The target is a nuclear transport factor 2 family protein from Actinomycetes.

Target sequence: MTGTPSTREIVETFTAARGRNDADSISALLAENVEWHPPYAVRPRPFVGRDRVVKALTGGTTGPILDVDSIKREILETVVDGDTGVVRQLMTATLHSGGEYRNEYCWVYHCADGQIVRLFEYGDSLATARAGFVPLRPGE

Starting minibinder sequence: SEKEEELEALEELEEKLYYMMVSIAYLMNKALEEDGNSELYKILEKIYDILHKQWMKVDEAIEKLQ

Here is the predicted structure of the unmutated complex.
């Protein structure tokens, strides 16, 4: 590749690298001061910085809840407008509790200079909470 | 520097508190499915709330040093 990759190339390559849990390939596509914004209810403060984001995305946030080796990610749809890419993604995994985790995520990426500078996570918040990423209280 | 060392220590603490909260939230939700009035659920809820409150204070301290 002789120039700056397109937004589509960046986000699809990144998604594939995540599917392989390939920390080096993930890291190479992230800006030094990248921000990952999980859903607000999960974490109102973004993860900031390449090393923190790589750690969080490669099992740091999921390992306590899921069998990381069971995770599968499938691109359902990619939409691009300029430097913004949106990837709809089906994730499945085995919960440590023994059940199945299934969530259709919508990832929004902002790119600059061939790298991702911000990524926003949206998904099924009920599935996220029931899996244990956010506590539920009585009456919820 | 002292400021840089304090910031690094706070960032490490923030990260550990966050991951503890994730683990406790999982246990809370599992206990809630059984019985939200159980002693187990009540203990887990208190632990989570303490961790969350401290996490917020650490997060605020990090913001002030940046």
């Amino acid at each position: 590749m002789t120039g700056t990759p397109s937004t589509r190339e960046i986000v699809e390559t990144f998604t594939a690298a995540r599917g392989r849990n390939d920390a080096d390939s993930i890291s190479a596509l992230l800006a030094e001061n990248v921000e990952w914004h999980p859903p607000y209810a999960v974490r109102p403060r973004p993860f900031v910085g390449r090393d923190r984001v790589v750690k969080a995305l490669t099992g740091g946030t999921t390992g306590p809840i899921l069998d990381v080796d069971s995770i599968k990610r499938e691109i359902l749809e990619t939409v691009v407008d300029g430097d913004t890419g949106v990837v709809r993604q089906l994730m499945t995994a085995t919960l440590h509790s023994g059940g199945e985790y299934r969530n259709e995520y919508c990832w929004v990426y902002h790119c600059a200079d061939g790298q991702i500078v911000r990524l926003f996570e949206y998904g099924d918040s009920l599935a996220t909470a029931r899996a244990g990423f956010v506590p539920l209280r009585p009456g919820e | 520097s002292e400021k840089e060392e304090e910031l690094e220590a706070l960032e490490e603490l923030e990260e550990k508190l966050y991951y503890m909260m994730v683990s406790i939230a999982y246990l809370m939700n599992k206990a809630l499915e059984e019985d939200g009035n159980s002693e187990l659920y009540k203990i887990l809820e208190k632990i989570y709330d303490i961790l969350h409150k401290q996490w917020m204070k650490v997060d605020e301290a990090i913001e002030k040093l940046q």

Every structure here, and every verdict on whether binding rose, fell or held, was computed rather than measured.

With Val22Tyr/Leu32Glu in place in the binder, predicted binding was weaker than for the starting design, the first parent. Both positions lie in helix 1, where Val22 had rested against the target's Ile65, and Leu32 against its Leu136, Arg137 and Pro138. The variant could not be placed reliably, so crowding by tyrosine and the loss of leucine's greasy surface are only possible explanations.

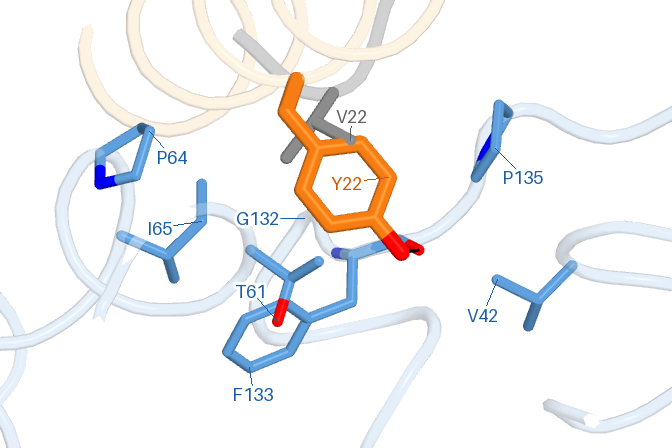
Val22Tyr near the target's Pro64, Ile65 and Phe133, with the old side chain gray, the new one orange and target residues blue. Here and below, any dashes link polar atoms that lie close in one sampled model; the description keeps to bonds found in a majority of the models.

Per the model, binding after Glu15Asp/Tyr48Phe moved neither up nor down. The shorter acid at 15 traded a salt bridge with the target's Lys55 for bridges with Arg43 and Arg52 and contact with Phe47. On helix 2, Phe48 lay against the target's Pro135 just as tyrosine had. The new contacts brought no net gain, and the parent stayed.

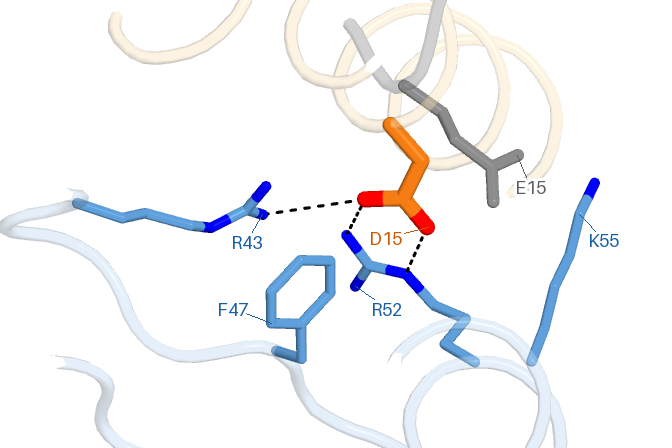
Glu15Asp among the target's Arg43, Phe47, Arg52 and Lys55.

The predicted affinity of the Tyr19Phe/Val22Ile variant came out about even with the parent's. Tyr19 had covered the target's Gly60 and Thr61, and Val22 its Ile65. Both substitutions are conservative, which may explain the tie, but the variant's position on the target was uncertain. Neither was carried forward.

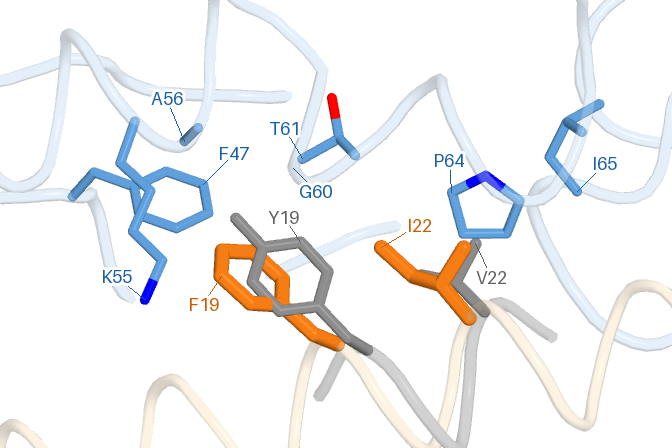
Tyr19Phe/Val22Ile beside the target's Gly60, Thr61 and Ile65.

For Glu15Lys/Asp59Arg, computed binding deteriorated relative to the parent. Glu15 had paired with the target's Lys55, and Asp59, on helix 2, with its Arg45. No trustworthy structure emerged, but reversing both charges probably replaced attraction with repulsion along this basic stretch of the target.

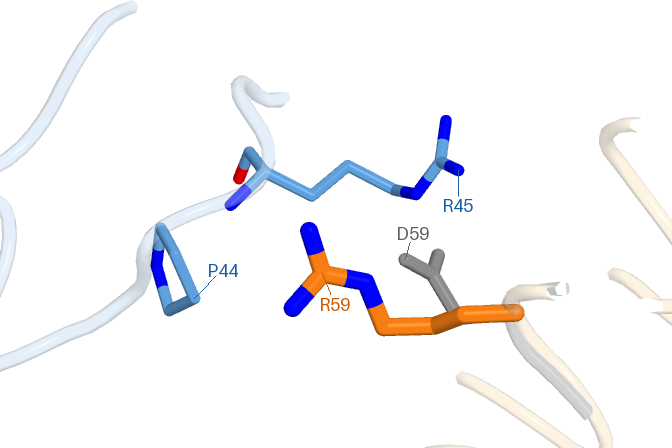
Asp59Arg near the target's Pro44 and Arg45, with the variant laid onto the parent's pose.

When Tyr18Phe/Ala25Ser was applied, predicted binding went up, and this variant became the parent. Phe18 kept the ring's contacts with the target's Arg43 and Phe47 and added Val42. Ala25 had simply nestled against the target's Val134 and Pro135, whereas serine stayed against Pro135 and hydrogen-bonded to the backbone of Gly132 and Val134. A small hydroxyl seems well suited to that loop, although either substitution could have driven the gain.

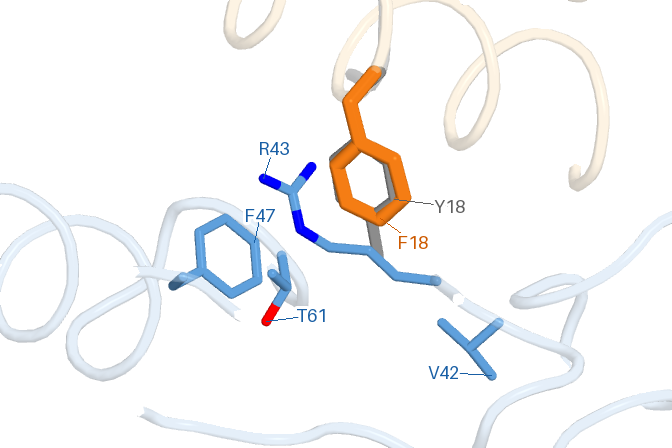
Tyr18Phe with the target's Val42, Arg43 and Phe47.

With Asn29Met/Glu45Asp in place, modelled binding was weaker than for the new parent. Asn29 had hydrogen-bonded to the target's backbone at Ala129, Val134 and Leu136. Methionine, which has no amide, merely touched Gly132. On helix 2, Asp45 kept the salt bridge to the target's Arg137 but no longer lay against it. The missing hydrogen bonds look like the larger cost, though this step did not isolate them.

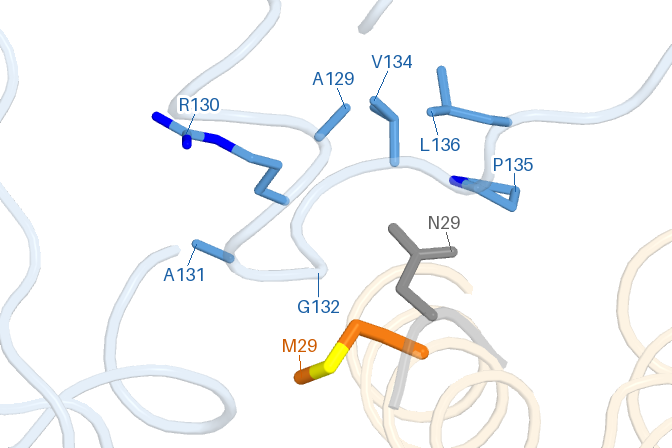
Asn29Met beside the target's Ala129, Gly132, Val134 and Leu136.

Per the model, binding after Ser25Val/Met28Gln moved sharply downward. Ser25 had bonded to the target's loop backbone, while Met28 had leaned on its Pro135 and Arg137. The variant found no dependable fit. Plausibly, branched valine crowded a tight spot while removing the hydroxyl, and polar glutamine made a poorer partner for proline.

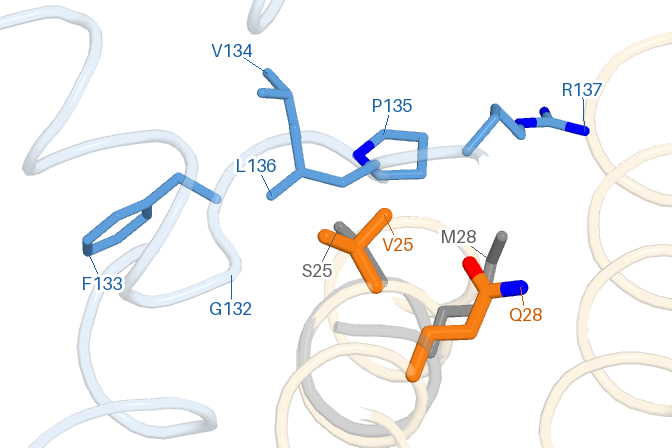
Ser25Val/Met28Gln laid onto the parent's pose, along the target's Gly132 to Arg137.

The predicted affinity of Glu14Pro/Glu33Gln came out behind the parent's. Glu14 had formed a salt bridge with the target's Arg43, and Glu33 had only grazed its Arg130. Neither replacement held a lasting contact, and the binder's Glu15 lost its bridge to the target's Lys55. Proline also lacks the backbone hydrogen that a helix relies on, so it may have distorted helix 1.

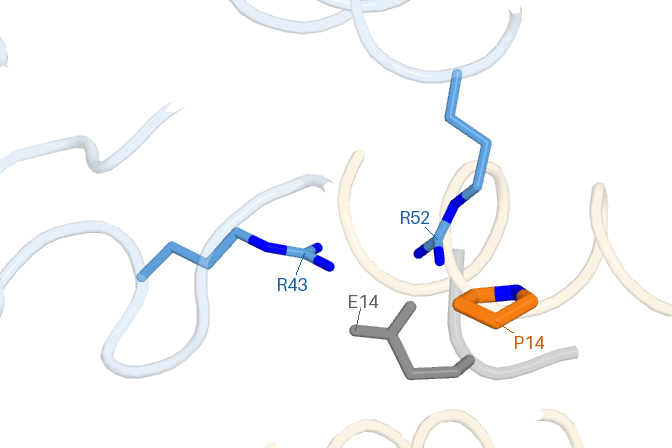
Glu14Pro near the target's Arg43 and Arg52.

For Glu15Asp/Ser23Thr, computed binding improved, and the pair was carried forward. Asp15 again left the target's Lys55 to bridge with Arg43 and Arg52 and touch Phe47. Thr23, like serine, only brushed the target's Pro64. Nearby, the binder's Glu14 gained a bridge to Arg52 and its Tyr19 reached Phe47, although its Lys16 came close to the like-charged Lys55. Because Glu15Asp had earlier given a tie with a different partner and parent, it cannot take sole credit.

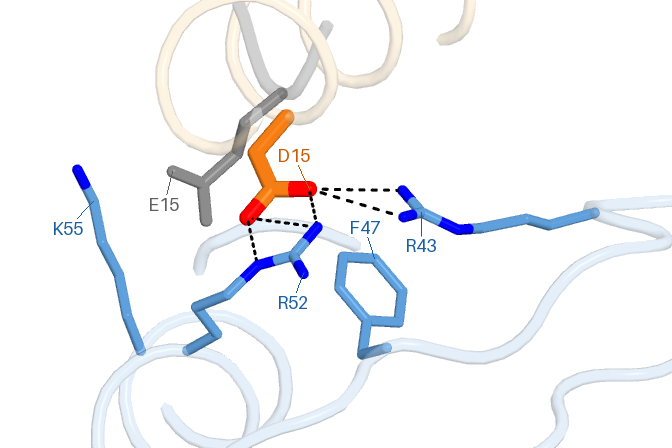
Glu15Asp with the target's Arg43, Phe47, Arg52 and Lys55.

When Asp15Thr/Asp59Asn was applied to this parent, predicted binding went down. Thr15 gave up the bridges to the target's Arg43 and Arg52 and hardly reached the surface, while Asn59 lost the bridge to its Arg45. Removing both acids likely left these arginines short of countercharge.

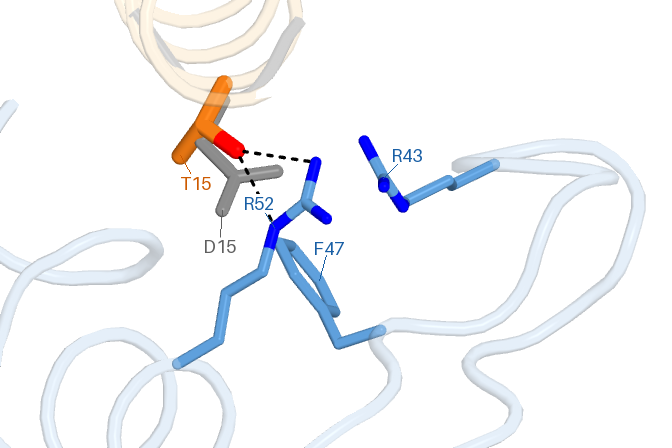
Asp15Thr facing the target's Arg43, Phe47 and Arg52.

With Tyr19Trp/Asp49Asn in place, modelled binding was far weaker than for the parent. Tyr19 had sat on the target's Phe47, Gly60 and Thr61, but tryptophan lay on Gly63 and Pro64 instead, and the binder's Asp15 lost hold of Arg43 and Phe47. On helix 2, Asn49 reduced a salt bridge with the target's Arg137 to a hydrogen bond. The larger ring may have pushed helix 1 out of register.

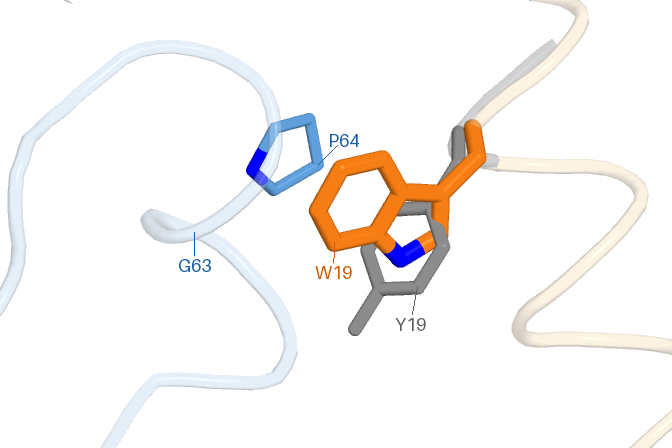
Tyr19Trp by the target's Gly63 and Pro64, with the parent laid onto the new pose.

Per the model, binding after Tyr19Asp/Asp49Glu moved steeply downward. Glu49 preserved the bridge to the target's Arg137, but Asp19 abandoned tyrosine's contacts and touched only its Pro64. The binder's Asp15 also lost its arginine partners, and a new bridge from Glu63 to the target's Arg45 did not compensate. This suggests that a short acid is a poor stand-in for a broad packing surface at 19.

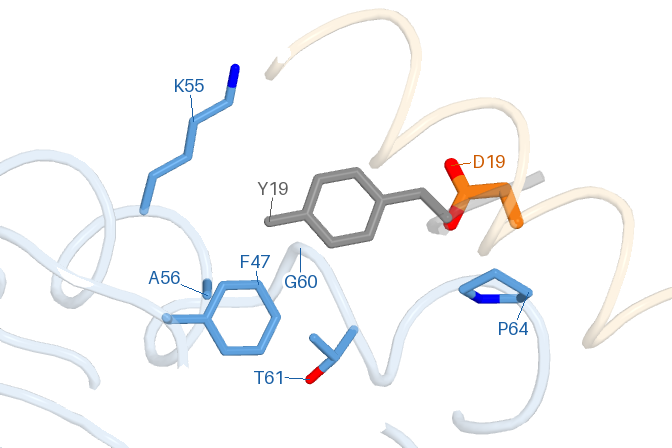
Tyr19Asp near the target's Phe47, Gly60, Thr61 and Pro64.

The predicted affinity of Phe18Leu/Asp59Val came out far behind the parent's. Leu18 still met the target's Arg43 and Phe47 but missed Val42. Val59 touched the target's Arg45 without a salt bridge, and the binder's Trp55 slipped off Arg43. A flat ring probably fits position 18 better, and valine is also a poor helix former, so both substitutions may have contributed.

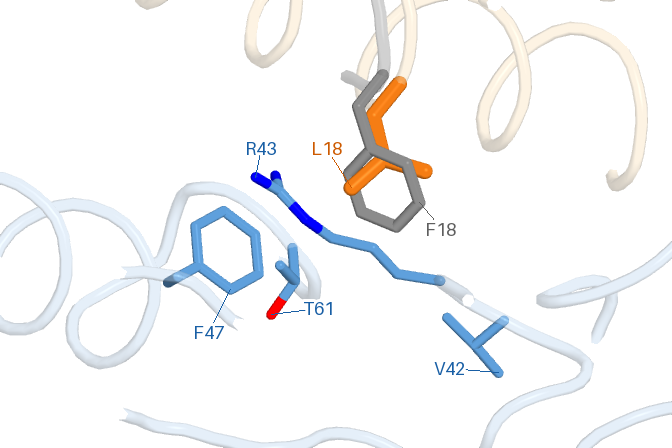
Phe18Leu with the target's Val42, Arg43 and Phe47.

For Val22Leu/Asp59Asn, computed binding improved, giving a new parent. Valine had reached the target's Pro64 and Ile65, and the longer leucine added Thr61 and Phe133. Asn59 stayed against the target's Arg45 while the binder's Glu63 took over the salt bridge. The binder's Tyr26 lost a backbone hydrogen bond with the target's Gly132 but gained contact with His96. Fuller hydrophobic packing at 22 is the likeliest reason for the gain, since Asp59Asn had also appeared in a losing pair.

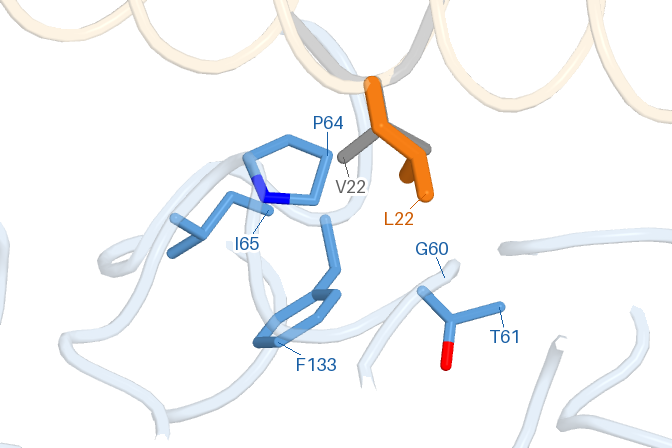
Val22Leu among the target's Thr61, Pro64, Ile65 and Phe133.

When Tyr19Ile/Asn37Tyr was applied, predicted binding stayed flat. Ile19 kept the target's Gly60 but lost Phe47 and Thr61. In the binder's loop, where asparagine had made no lasting contact, Tyr37 reached the target's Pro138. A loss at one site may have offset a gain at the other, and the parent was retained.

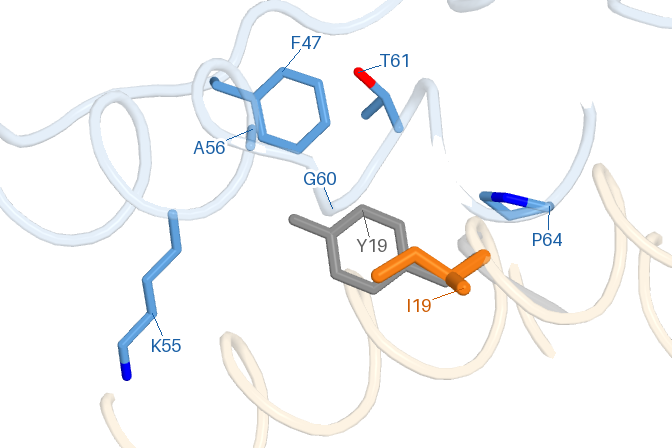
Tyr19Ile near the target's Phe47, Gly60 and Thr61.

With Asp15Asn/Leu32Ala in place, predicted binding was far weaker than for the parent. Asparagine lacks the charge that had paired with the target's Arg43 and Arg52, and alanine lacks the reach that had covered its Leu136, Arg137 and Pro138. The complex could not be modelled with confidence, but helix 1 probably lost its grip at both sites.

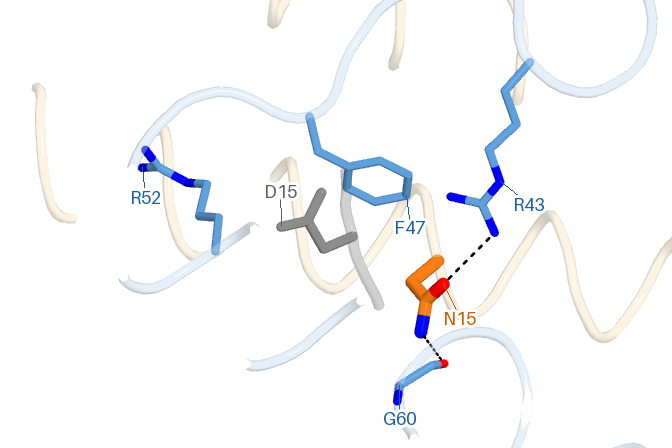
Asp15Asn beside the target's Arg43, Phe47 and Arg52.

The best design overall came from the Val22Leu/Asp59Asn step. It carried Glu15Asp/Tyr18Phe/Val22Leu/Ser23Thr/Ala25Ser/Asp59Asn, had a confidently modelled interface, and was predicted to bind far better than the start.

Final sequence: SEKEEELEALEELEDKLFYMMLTISYLMNKALEEDGNSELYKILEKIYDILHKQWMKVNEAIEKLQ

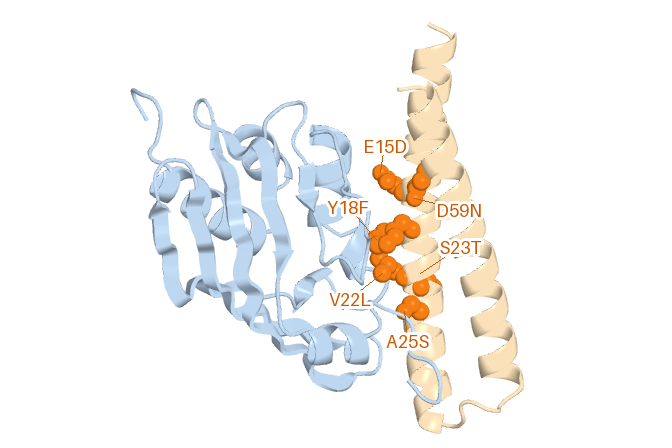
The final complex, with the target pale blue, the binder pale orange and side chains that differ from the start as orange spheres.

Against this target, the predictions favor acids facing its Arg43, Arg45 and Arg52, supplied here by the binder's Glu11, Glu14, Asp15 and Glu63, along with Glu45 and Asp49 facing its Arg137. Binder position 59 could be a neutral asparagine in a design where Glu63 made the bridge. In the middle of helix 1, they favor well-fitted hydrophobic side chains: phenylalanine at 18, leucine at 22 and tyrosine at 19, where phenylalanine and isoleucine also appeared in variants that broke even.

Along the target's Gly132 to Pro138 loop, they favor compact polar residues that bond to backbone, Ser25 and Asn29, flanked by packing from the binder's Met28, Leu32, Tyr41 and Tyr48. Its Tyr26 and Trp55 add aromatic packing elsewhere. Since substitutions came in pairs, individual warnings are inferences, but the predictions argue against positive charge at binder positions 15 and 59, a neutral residue at 15, proline at 14, leucine at 18, tryptophan or aspartate at 19, and tyrosine at 22. They likewise discourage giving up the hydrogen bonds at 25 and 29 or the hydrophobic side chains at 28 and 32.